# Antibody Fv substitutions against ribosomal protein eS6

The target is small ribosomal subunit protein eS6: MKIVISDPKTGKSYQIELGEAESKKLIGMKIGDKIDGNLLGLPGYELQITGGSDKDGFPMRRDVTGAGRKKVLLSGPPGFRPKKKGERRRKYVRGNQISEAIVQVNTKITKYGEKPLDEIFKPKEG

The starting Fv, numbered sequentially along each chain, is: VH: QVQLVQSGAEVKKPGASVKVSCKASGYTFTDYDIHWVRQAPGQGLEWMGYIDLEELETKYNEKFKGKATMTSDTSASTAYMELSSLRSDDTAVYYCARGAGKDSEELGYWGQGTTVTVSS VL: DIVMTQSPSTLSASVGDRVTITCKASQSIDNQLAWYQQKPGKAPKLLISDAKTLQSGVPSRFSGSGSGTEFTLTISSLQPDDFATYFCQQYFDLPYTFGQGTKLEIK

Modelled complex:
């Protein structure tokens, strides 16, 4: 499971690949829930789940209850970008709850730790 | 009333192709996906995929990718499934099906089935 | 792929009996499970959607229960018309998958 971390202060994004054991700790969490940064090797940080994508590319939606894939009538993103004002379409989406089907979880920083993310994610010299 | 009428039984030799039709009536054809399900003789049901007729997108069960091709003719309210490079283990009844409602993934309406027999 | 395991594979019963068929999913599927009835030479017929919602025209002797990983179809008093093969199906995740089926036979 990939975690995308957006930093609202800098506009930068970072990625973490979670192993199976860490990924299982996210199962059952919902859009809006908070993740302790210690779980991700980010001491002192706190992240908030803002969305995600399943293995088939269907986006999670905050307003769809549960973890299932559902076809719903949409008026806007995620999952549908209208071409005309007032246009609606039935589109497949994922519910707001993380399950084993989710391969990417999107987050934003809500509490900062002491070490800057650029230092934590700094590539090695060479 | 919702109705799905499939093309008739087919007998084919190994290596041939077959195209099964599924003509829809009694509803707005493009409002619903058409799913395809197969049933080998004496066996259970196996989901093959669907075509989203509003977006003209397909999703295949990976098992049938490269074997099955799902298409449609919106002006004829007809969905098609083509099976290529037929083998004896492709012998089965093939069903088309539609969701019970616009927001439903469970299959509420089924065609009568098309028997495809592959023999030498 | 989500594996759907039905039990029993074959069930012998008499008219008037109460019958229970079980379906287990290899992972949680919330309530996104359907039950189908199939008679020889016929297409499947949808009985129950979303684990427990009875479809229009289906007799009230049929009921569904369960959520998550374990689901049950119950027929409270068997009628002659109920001898058929029953399938569960999940529509939680692609590919959609069916159970192997349960053949309900006359005793």
């Amino acid at each position: 499971m990939k975690i995308v971390i957006s930093d609202p202060k800098t506009g930068k994004s970072y990625q973490i690949e979670l192993g199976e054991a860490e990924s299982k700790k996210l199962i059952g969490m919902k859009i809006g829930d908070k993740i302790d940064g210690n779980l991700l090797g980010l001491p002192g940080y706190e992240l908030q789940i803002t969305g995600g994508s399943d293995k088939d590319g269907f986006p999670m939606r905050r307003d769809v209850t549960g973890a299932g894939r559902k076809k719903v009538l949409l008026s806007g993103p995620p999952g549908f970008r209208p071409k005309k004002k007032g246009e609606r379409r039935r589109k497949y989406v994922r519910g707001n709850q993380i399950s084993e089907a989710i391969v990417q979880v999107n987050t934003k920083i809500t509490k900062y730790g002491e070490k800057p993310l650029d230092e934590i994610f700094k590539p090695k010299e060479g | 009333q919702v109705q799905l009428v499939q093309s008739g039984a087919e007998v084919k030799k190994p290596g041939a192709s077959v195209k099964v039709s599924c003509k829809a009536s009694g509803y707005t054809f493009t409002d619903y996906d058409i799913h395809w399900v197969r049933q080998a003789p004496g066996q259970g049901l196996e989901w093959m995929g669907y075509i989203d007729l509003e977006e003209l997108e397909t999703k295949y069960n990976e098992k049938f990718k490269g074997k099955a091709t799902m298409t449609s003719d919106t002006s004829a309210s007809t969905a098609y499934m083509e099976l290529s490079s037929l083998r004896s283990d492709d012998t089965a009844v093939y069903y088309c099906a539609r969701g019970a409602g616009k927001d439903s993934e469970e299959l509420g309406y089924w065609g009568q089935g098309t028997t495809v027999t592959v023999s030498s | 792929d989500i594996v759907m395991t039905q039990s029993p594979s074959t069930l012998s019963a008499s008219v008037g009996d109460r019958v229970t068929i079980t379906c287990k999913a290899s992972q949680s599927i919330d309530n996104q499970l359907a039950w189908y009835q199939q008679k020889p030479g016929k297409a499947p017929k949808l009985l129950i959607s979303d684990a427990k919602t009875l479809q229009s025209g289906v007799p009230s002797r049929f009921s569904g229960s369960g959520s998550g990983t374990e689901f049950t179809l119950t027929i409270s008093s068997l009628q002659p018309d109920d001898f058929a093969t029953y399938f569960c199906q999940q529509y939680f995740d692609l590919p959609y998958t069916f159970g192997q089926g349960t053949k309900l036979e006359i005793k």

Every structure and binding outcome described here comes from computation, with no experimental measurement behind it.

## Round 1: VH Lys102 to Pro

With VH Lys102 changed to Pro, the design is predicted to bind more tightly than the start. Lysine in this CDR-H3 position rests against target Arg90, bringing like charges together. Proline keeps the contact without the charge, which probably relieves repulsion. This variant becomes the reference, the design on which further substitutions are made and judged.

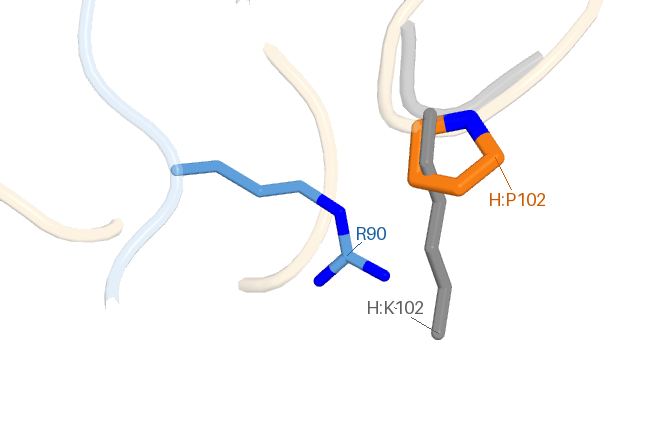
VH Lys102 to Pro beside target Arg90, with the old side chain gray, the new one orange and the target blue. Only one of the repeated predictions is pictured each time, with dashes for its possible hydrogen bonds; a bond that most other predictions lack is treated as absent in the text.

## Round 2: VH Tyr50 to Pro

Replacing VH Tyr50 with Pro makes predicted binding far weaker. The CDR-H2 tyrosine hydrogen-bonds to target Arg69 and lies against target Tyr92. The variant cannot be placed reliably on the target, so its contacts are unknown, though losing the aromatic ring and constraining the backbone could both contribute. The reference keeps Tyr50.

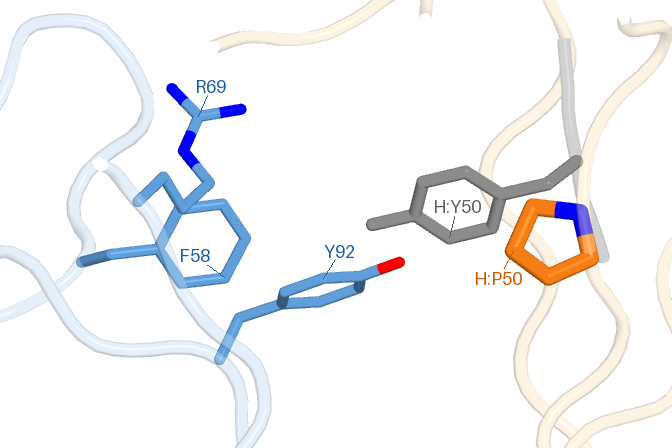
VH Tyr50 to Pro, with target Phe58, Arg69 and Tyr92.

## Round 3: VH Pro102 to Asn

The VH Pro102 to Asn variant is expected to be a weaker binder than the reference. Both residues touch target Arg90, but a backbone hydrogen bond between VL Phe92 and target Arg69 disappears. Since asparagine is also neutral, proline may help by shaping the loop as well as by lacking a charge. Pro102 stays.

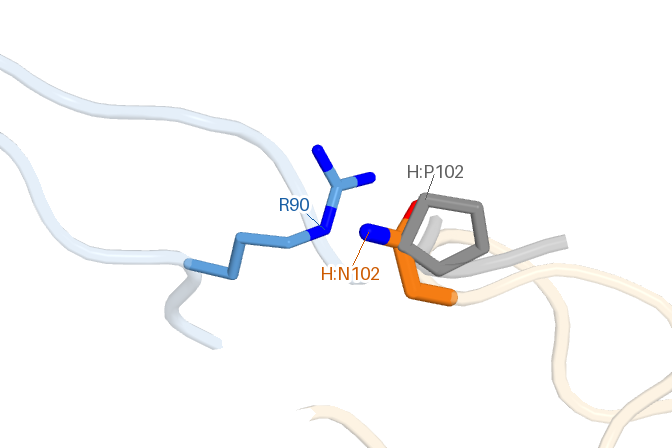
VH Pro102 to Asn, next to target Arg90.

## Round 4: VL Gln32 to Leu

With Leu in place of VL Gln32, the Fv is predicted to bind far more weakly. This CDR-L1 glutamine contacts target Gly68 and Lys70 and hydrogen-bonds to the backbone of target Arg69. Leucine's side chain cannot make that bond, a plausible cause, although the modelled complex is too uncertain to inspect. Gln32 is retained.

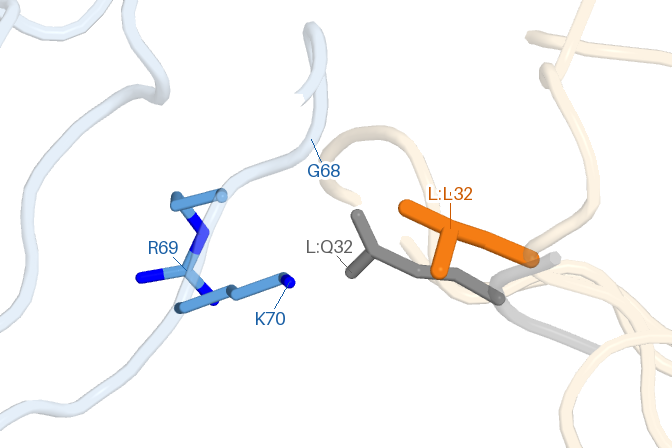
VL Gln32 to Leu, with target Gly68, Arg69 and Lys70.

## Round 5: VL Tyr96 to Glu

Predicted binding is stronger when VL Tyr96 becomes Glu. In CDR-L3, a hydrogen bond to target Arg69 gives way to a salt bridge, suggesting that the arginine is better served by a charged partner here. VH Tyr50 loses its own hydrogen bond to that arginine, while VL Leu94 gains contact with target Asp56. Glu96 enters the reference.

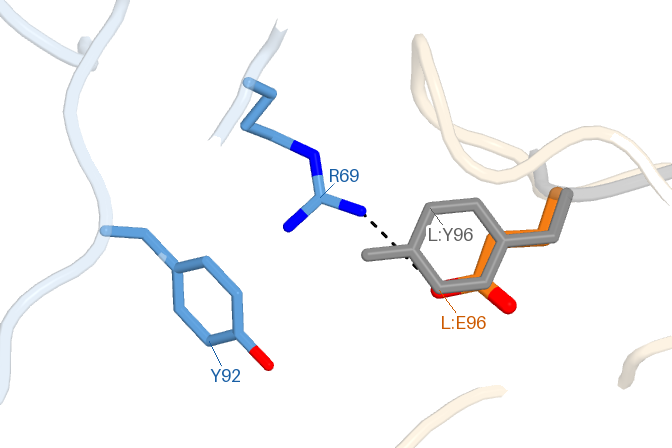
VL Tyr96 to Glu, near target Arg69 and Tyr92.

## Round 6: VL Leu94 to Val

Shortening VL Leu94 to Val is expected to give a much weaker binder. Leucine reaches from CDR-L3 to target Asp56, Phe58 and Arg69. Valine keeps the backbone hydrogen bond to target Lys55, but its side chain meets only Arg69. VH Lys59 also trades its contact with target Phe58 for a salt bridge to target Asp56. Valine seems too small to fill this space, and Leu94 stays.

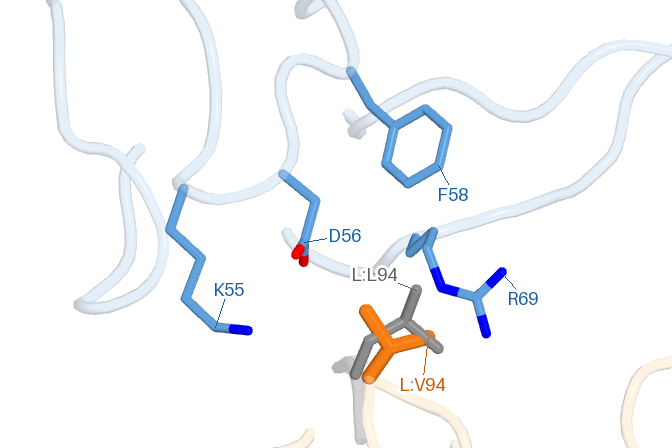
VL Leu94 to Val, among target Lys55, Asp56, Phe58 and Arg69.

## Round 7: VH Glu54 to Leu

Changing VH Glu54 to Leu leaves predicted binding about the same. The CDR-H2 residue still leans on target Arg89 but gives up their salt bridge, and VH Glu55 loses its close fit against target Lys91. That bridge apparently adds little over nonpolar contact. The reference keeps Glu54.

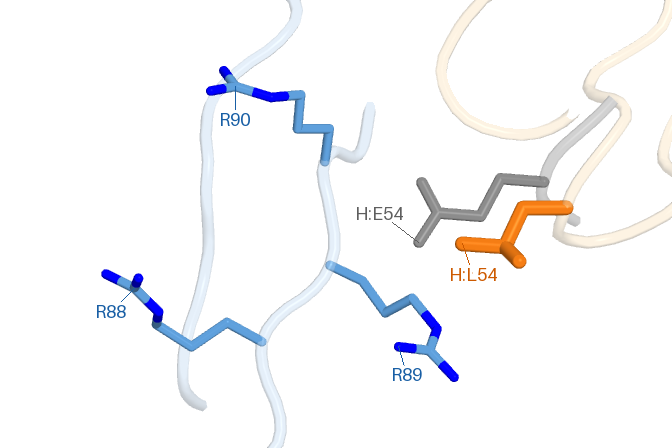
VH Glu54 to Leu, with target Arg88, Arg89 and Arg90.

## Round 8: VL Gln27 to Arg

The VL Gln27 to Arg variant is predicted to bind about as tightly as the reference. Glutamine in CDR-L1 only grazes target Glu100. Arginine makes fuller contact but forms no salt bridge despite the opposite charges, which may explain the lack of benefit. The substitution is not carried forward.

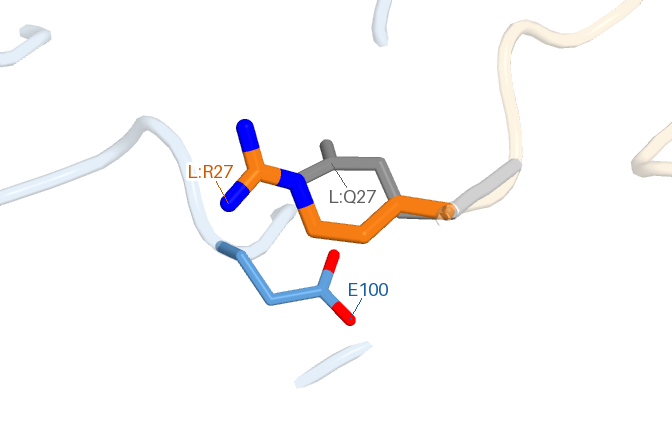
VL Gln27 to Arg, beside target Glu100.

## Round 9: VH Tyr50 to Met

Substituting Met for VH Tyr50 weakens predicted binding. Either side chain contacts target Tyr92, so the contacts alone do not explain the difference. A flexible methionine may support the target's ring less well than a rigid aromatic does. Tyr50 remains.

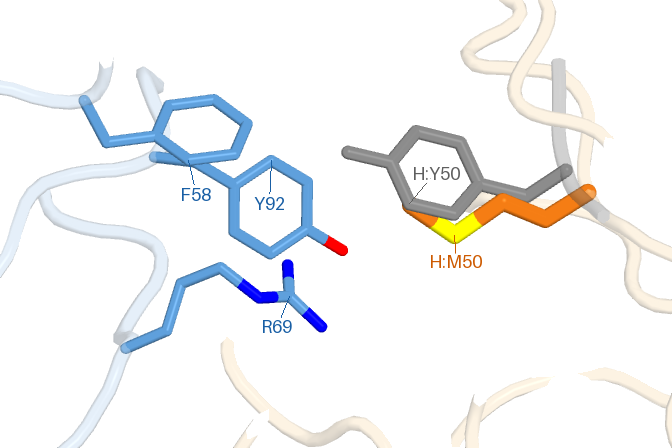
VH Tyr50 to Met, with target Phe58, Arg69 and Tyr92.

## Round 10: VH Glu105 to Leu

With VH Glu105 changed to Leu, the design is expected to be a stronger binder. The CDR-H3 glutamate forms a salt bridge with target Arg69 and both touches and hydrogen-bonds to target Tyr92. Leucine instead nestles against target Arg69, Lys70 and Tyr92. The VL Tyr91 backbone gains a hydrogen bond to target Arg69, while those from VL Asp30 to target Ala67 and VL Phe92 to target Arg69 are lost. Stripping water from a carboxylate here may cost more than its polar bonds repay. Leu105 joins the reference.

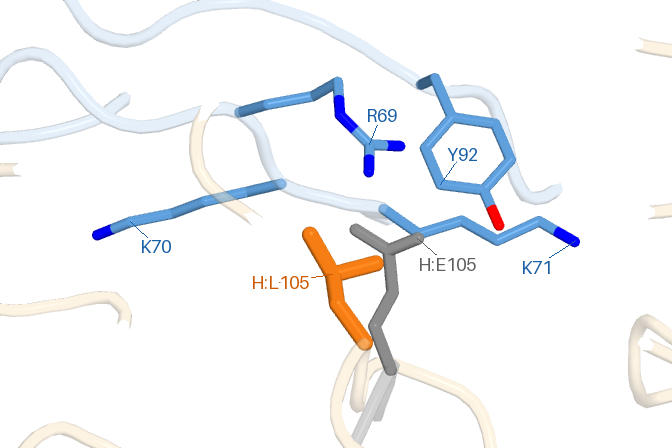
VH Glu105 to Leu, among target Arg69, Lys70, Lys71 and Tyr92.

## Round 11: VL Gln32 to Tyr

Predicted binding is far weaker after VL Gln32 becomes Tyr. The ring still meets target Gly68, but the hydrogen bond to the target Arg69 backbone is gone. That arginine also loses its bonds to VL Tyr91 and Glu96, and VL Leu94 parts from target Phe58. The glutamine amide appears to hold this stretch of the target in register, and it stays.

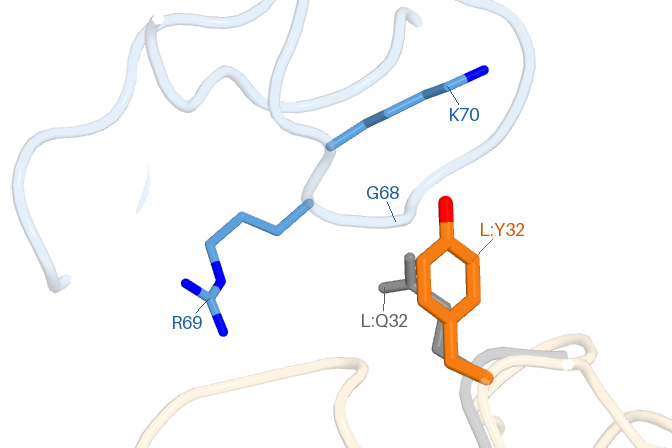
VL Gln32 to Tyr, with target Gly68, Arg69 and Lys70.

## Round 12: VL Asp30 to Glu

Lengthening VL Asp30 to Glu gives a design predicted to bind more tightly. Aspartate in CDR-L1 only skims the target loop from Gly66 to Gly68. Glutamate settles against target Gly66 and Ala67 and hydrogen-bonds to the backbone of Ala67 and Gly68, probably because the extra methylene brings the same charge within reach. VH Lys59 also gains a hydrogen bond to the target Asp56 backbone. The reference takes Glu30.

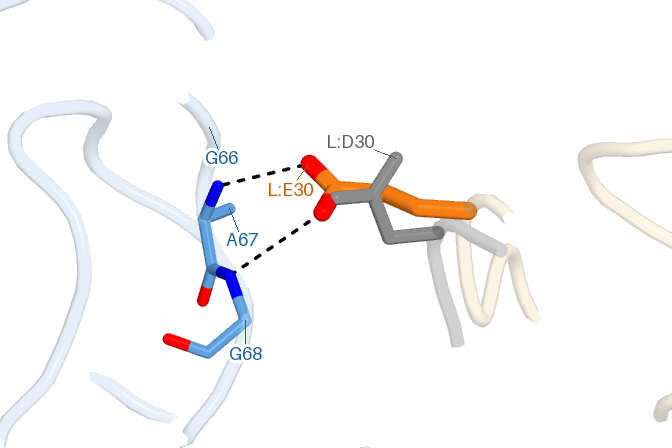
VL Asp30 to Glu, along target Gly66, Ala67 and Gly68.

## Round 13: VH Tyr50 to Leu

The VH Tyr50 to Leu variant is predicted to bind more weakly. Leucine scarcely reaches target Tyr92, against which the tyrosine rests. Together with proline and methionine, this suggests that the position needs the size or flat face of a ring, beyond simple hydrophobicity. The reference is unchanged.

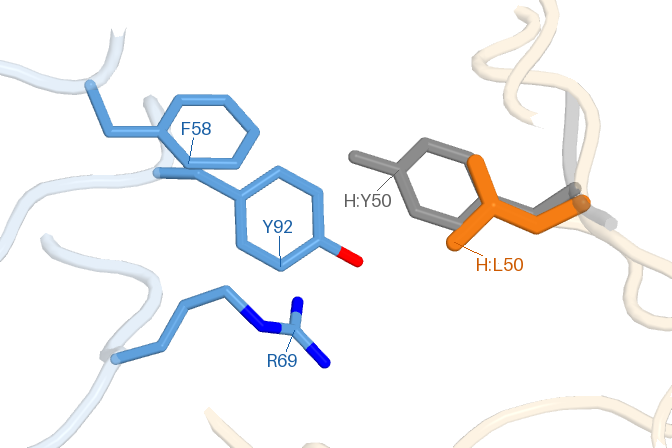
VH Tyr50 to Leu, with target Phe58, Arg69 and Tyr92.

## Round 14: VH Asp103 to Leu

Exchanging VH Asp103 for Leu strengthens predicted binding. The CDR-H3 aspartate forms a salt bridge with target Arg90, whereas leucine lies across target Lys71, Val72 and Arg90. VH Asp31 now meets that arginine, and both it and VH Glu54 form salt bridges with it. The design thus seems to gain nonpolar contact while keeping the charge paired. Leu103 is carried forward.

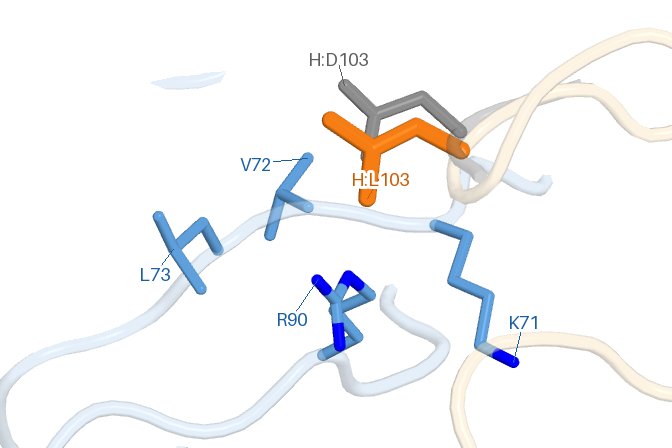
VH Asp103 to Leu, with target Lys71, Val72, Leu73 and Arg90.

## Round 15: VH Leu105 to Val

Trimming VH Leu105 to Val makes little difference to predicted binding. Valine loses target Lys70 and only brushes target Arg69 and Tyr92. VL Gln32 picks up contact with that lysine, while VL Glu30 fits less closely against target Ala67 and VL Tyr91 loses its bond to target Arg69. Leucine's earlier benefit may therefore owe more to removing glutamate than to a snug fit. Leu105 stays.

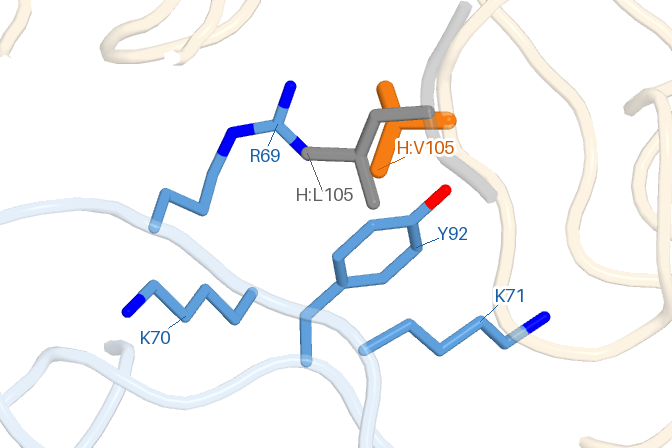
VH Leu105 to Val, among target Arg69, Lys70, Lys71 and Tyr92.

## Round 16: VL Leu94 to Ile

With Ile replacing VL Leu94, the Fv is expected to bind about equally well. Isoleucine preserves the backbone hydrogen bond to target Lys55 and the contacts with target Asp56, Phe58 and Arg69. Because it branches like valine, valine's problem is probably size. The reference keeps Leu94.

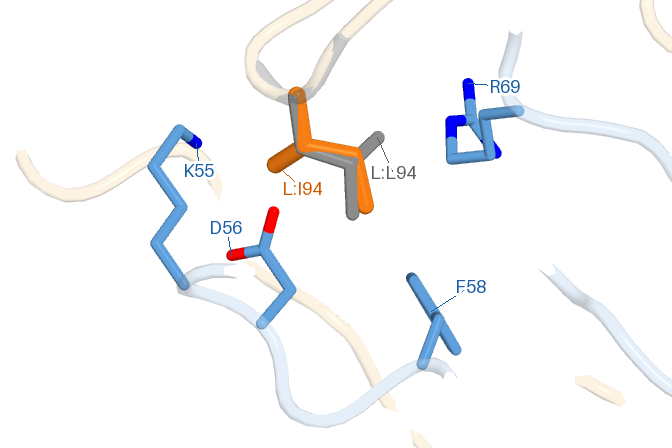
VL Leu94 to Ile, among target Lys55, Asp56, Phe58 and Arg69.

## Round 17: VL Tyr91 to Gln

Predicted binding is essentially unchanged when VL Tyr91 becomes Gln. This CDR-L3 residue bonds to target Arg69 through its backbone in both cases, which likely explains the tolerance. VL Glu30 loses close contact with target Ala67 at no evident cost. Tyr91 is retained.

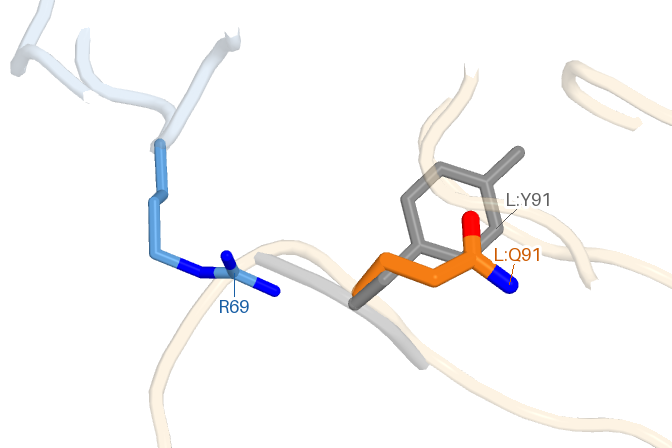
VL Tyr91 to Gln, beside target Arg69.

## The final design and what the predictions favor

The best design is the reference from round 14, combining VH Pro102, Leu103 and Leu105 with VL Glu30 and Glu96. It has a confidently modelled interface and is predicted to bind far more tightly than the start.

Its sequence is: VH: QVQLVQSGAEVKKPGASVKVSCKASGYTFTDYDIHWVRQAPGQGLEWMGYIDLEELETKYNEKFKGKATMTSDTSASTAYMELSSLRSDDTAVYYCARGAGPLSLELGYWGQGTTVTVSS VL: DIVMTQSPSTLSASVGDRVTITCKASQSIENQLAWYQQKPGKAPKLLISDAKTLQSGVPSRFSGSGSGTEFTLTISSLQPDDFATYFCQQYFDLPETFGQGTKLEIK

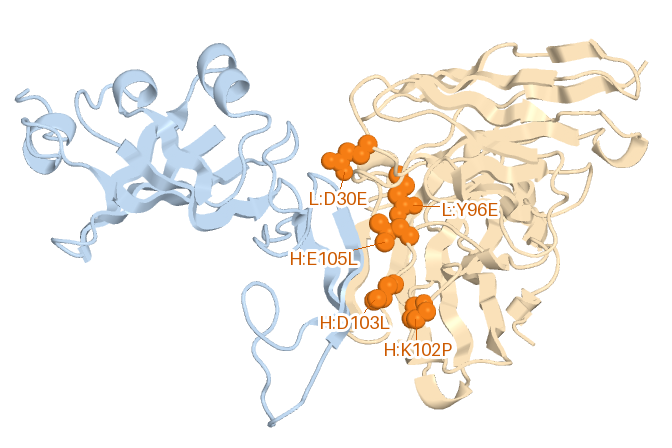
The final complex, with the target pale blue, the binder pale orange and side chains that differ from the start as orange spheres.

The predictions favor acidic partners for this basic surface, selectively placed. VL Glu96 pairs with target Arg69, and VH Asp31, Asp33, Asp52, Glu54 and Glu55 engage target Lys71 and Arg89 to Lys91. Of those VH acids only Glu54 is varied, and leucine serves about as well there. In CDR-H3, nonpolar residues are preferred: proline at VH 102, leucine at 103, and leucine or valine at 105.

Reach and shape also count. The predictions favor glutamate at VL 30 and glutamine at VL 32 to bond with the target backbone, leucine or isoleucine at VL 94 to cover target Asp56 and Phe58, and tyrosine at VH 50 against target Tyr92. They disfavor lysine or asparagine at VH 102, the original acids at VH 103 and 105, and methionine or leucine at VH 50. The largest predicted losses come from proline at VH 50, leucine or tyrosine at VL 32, and valine at VL 94.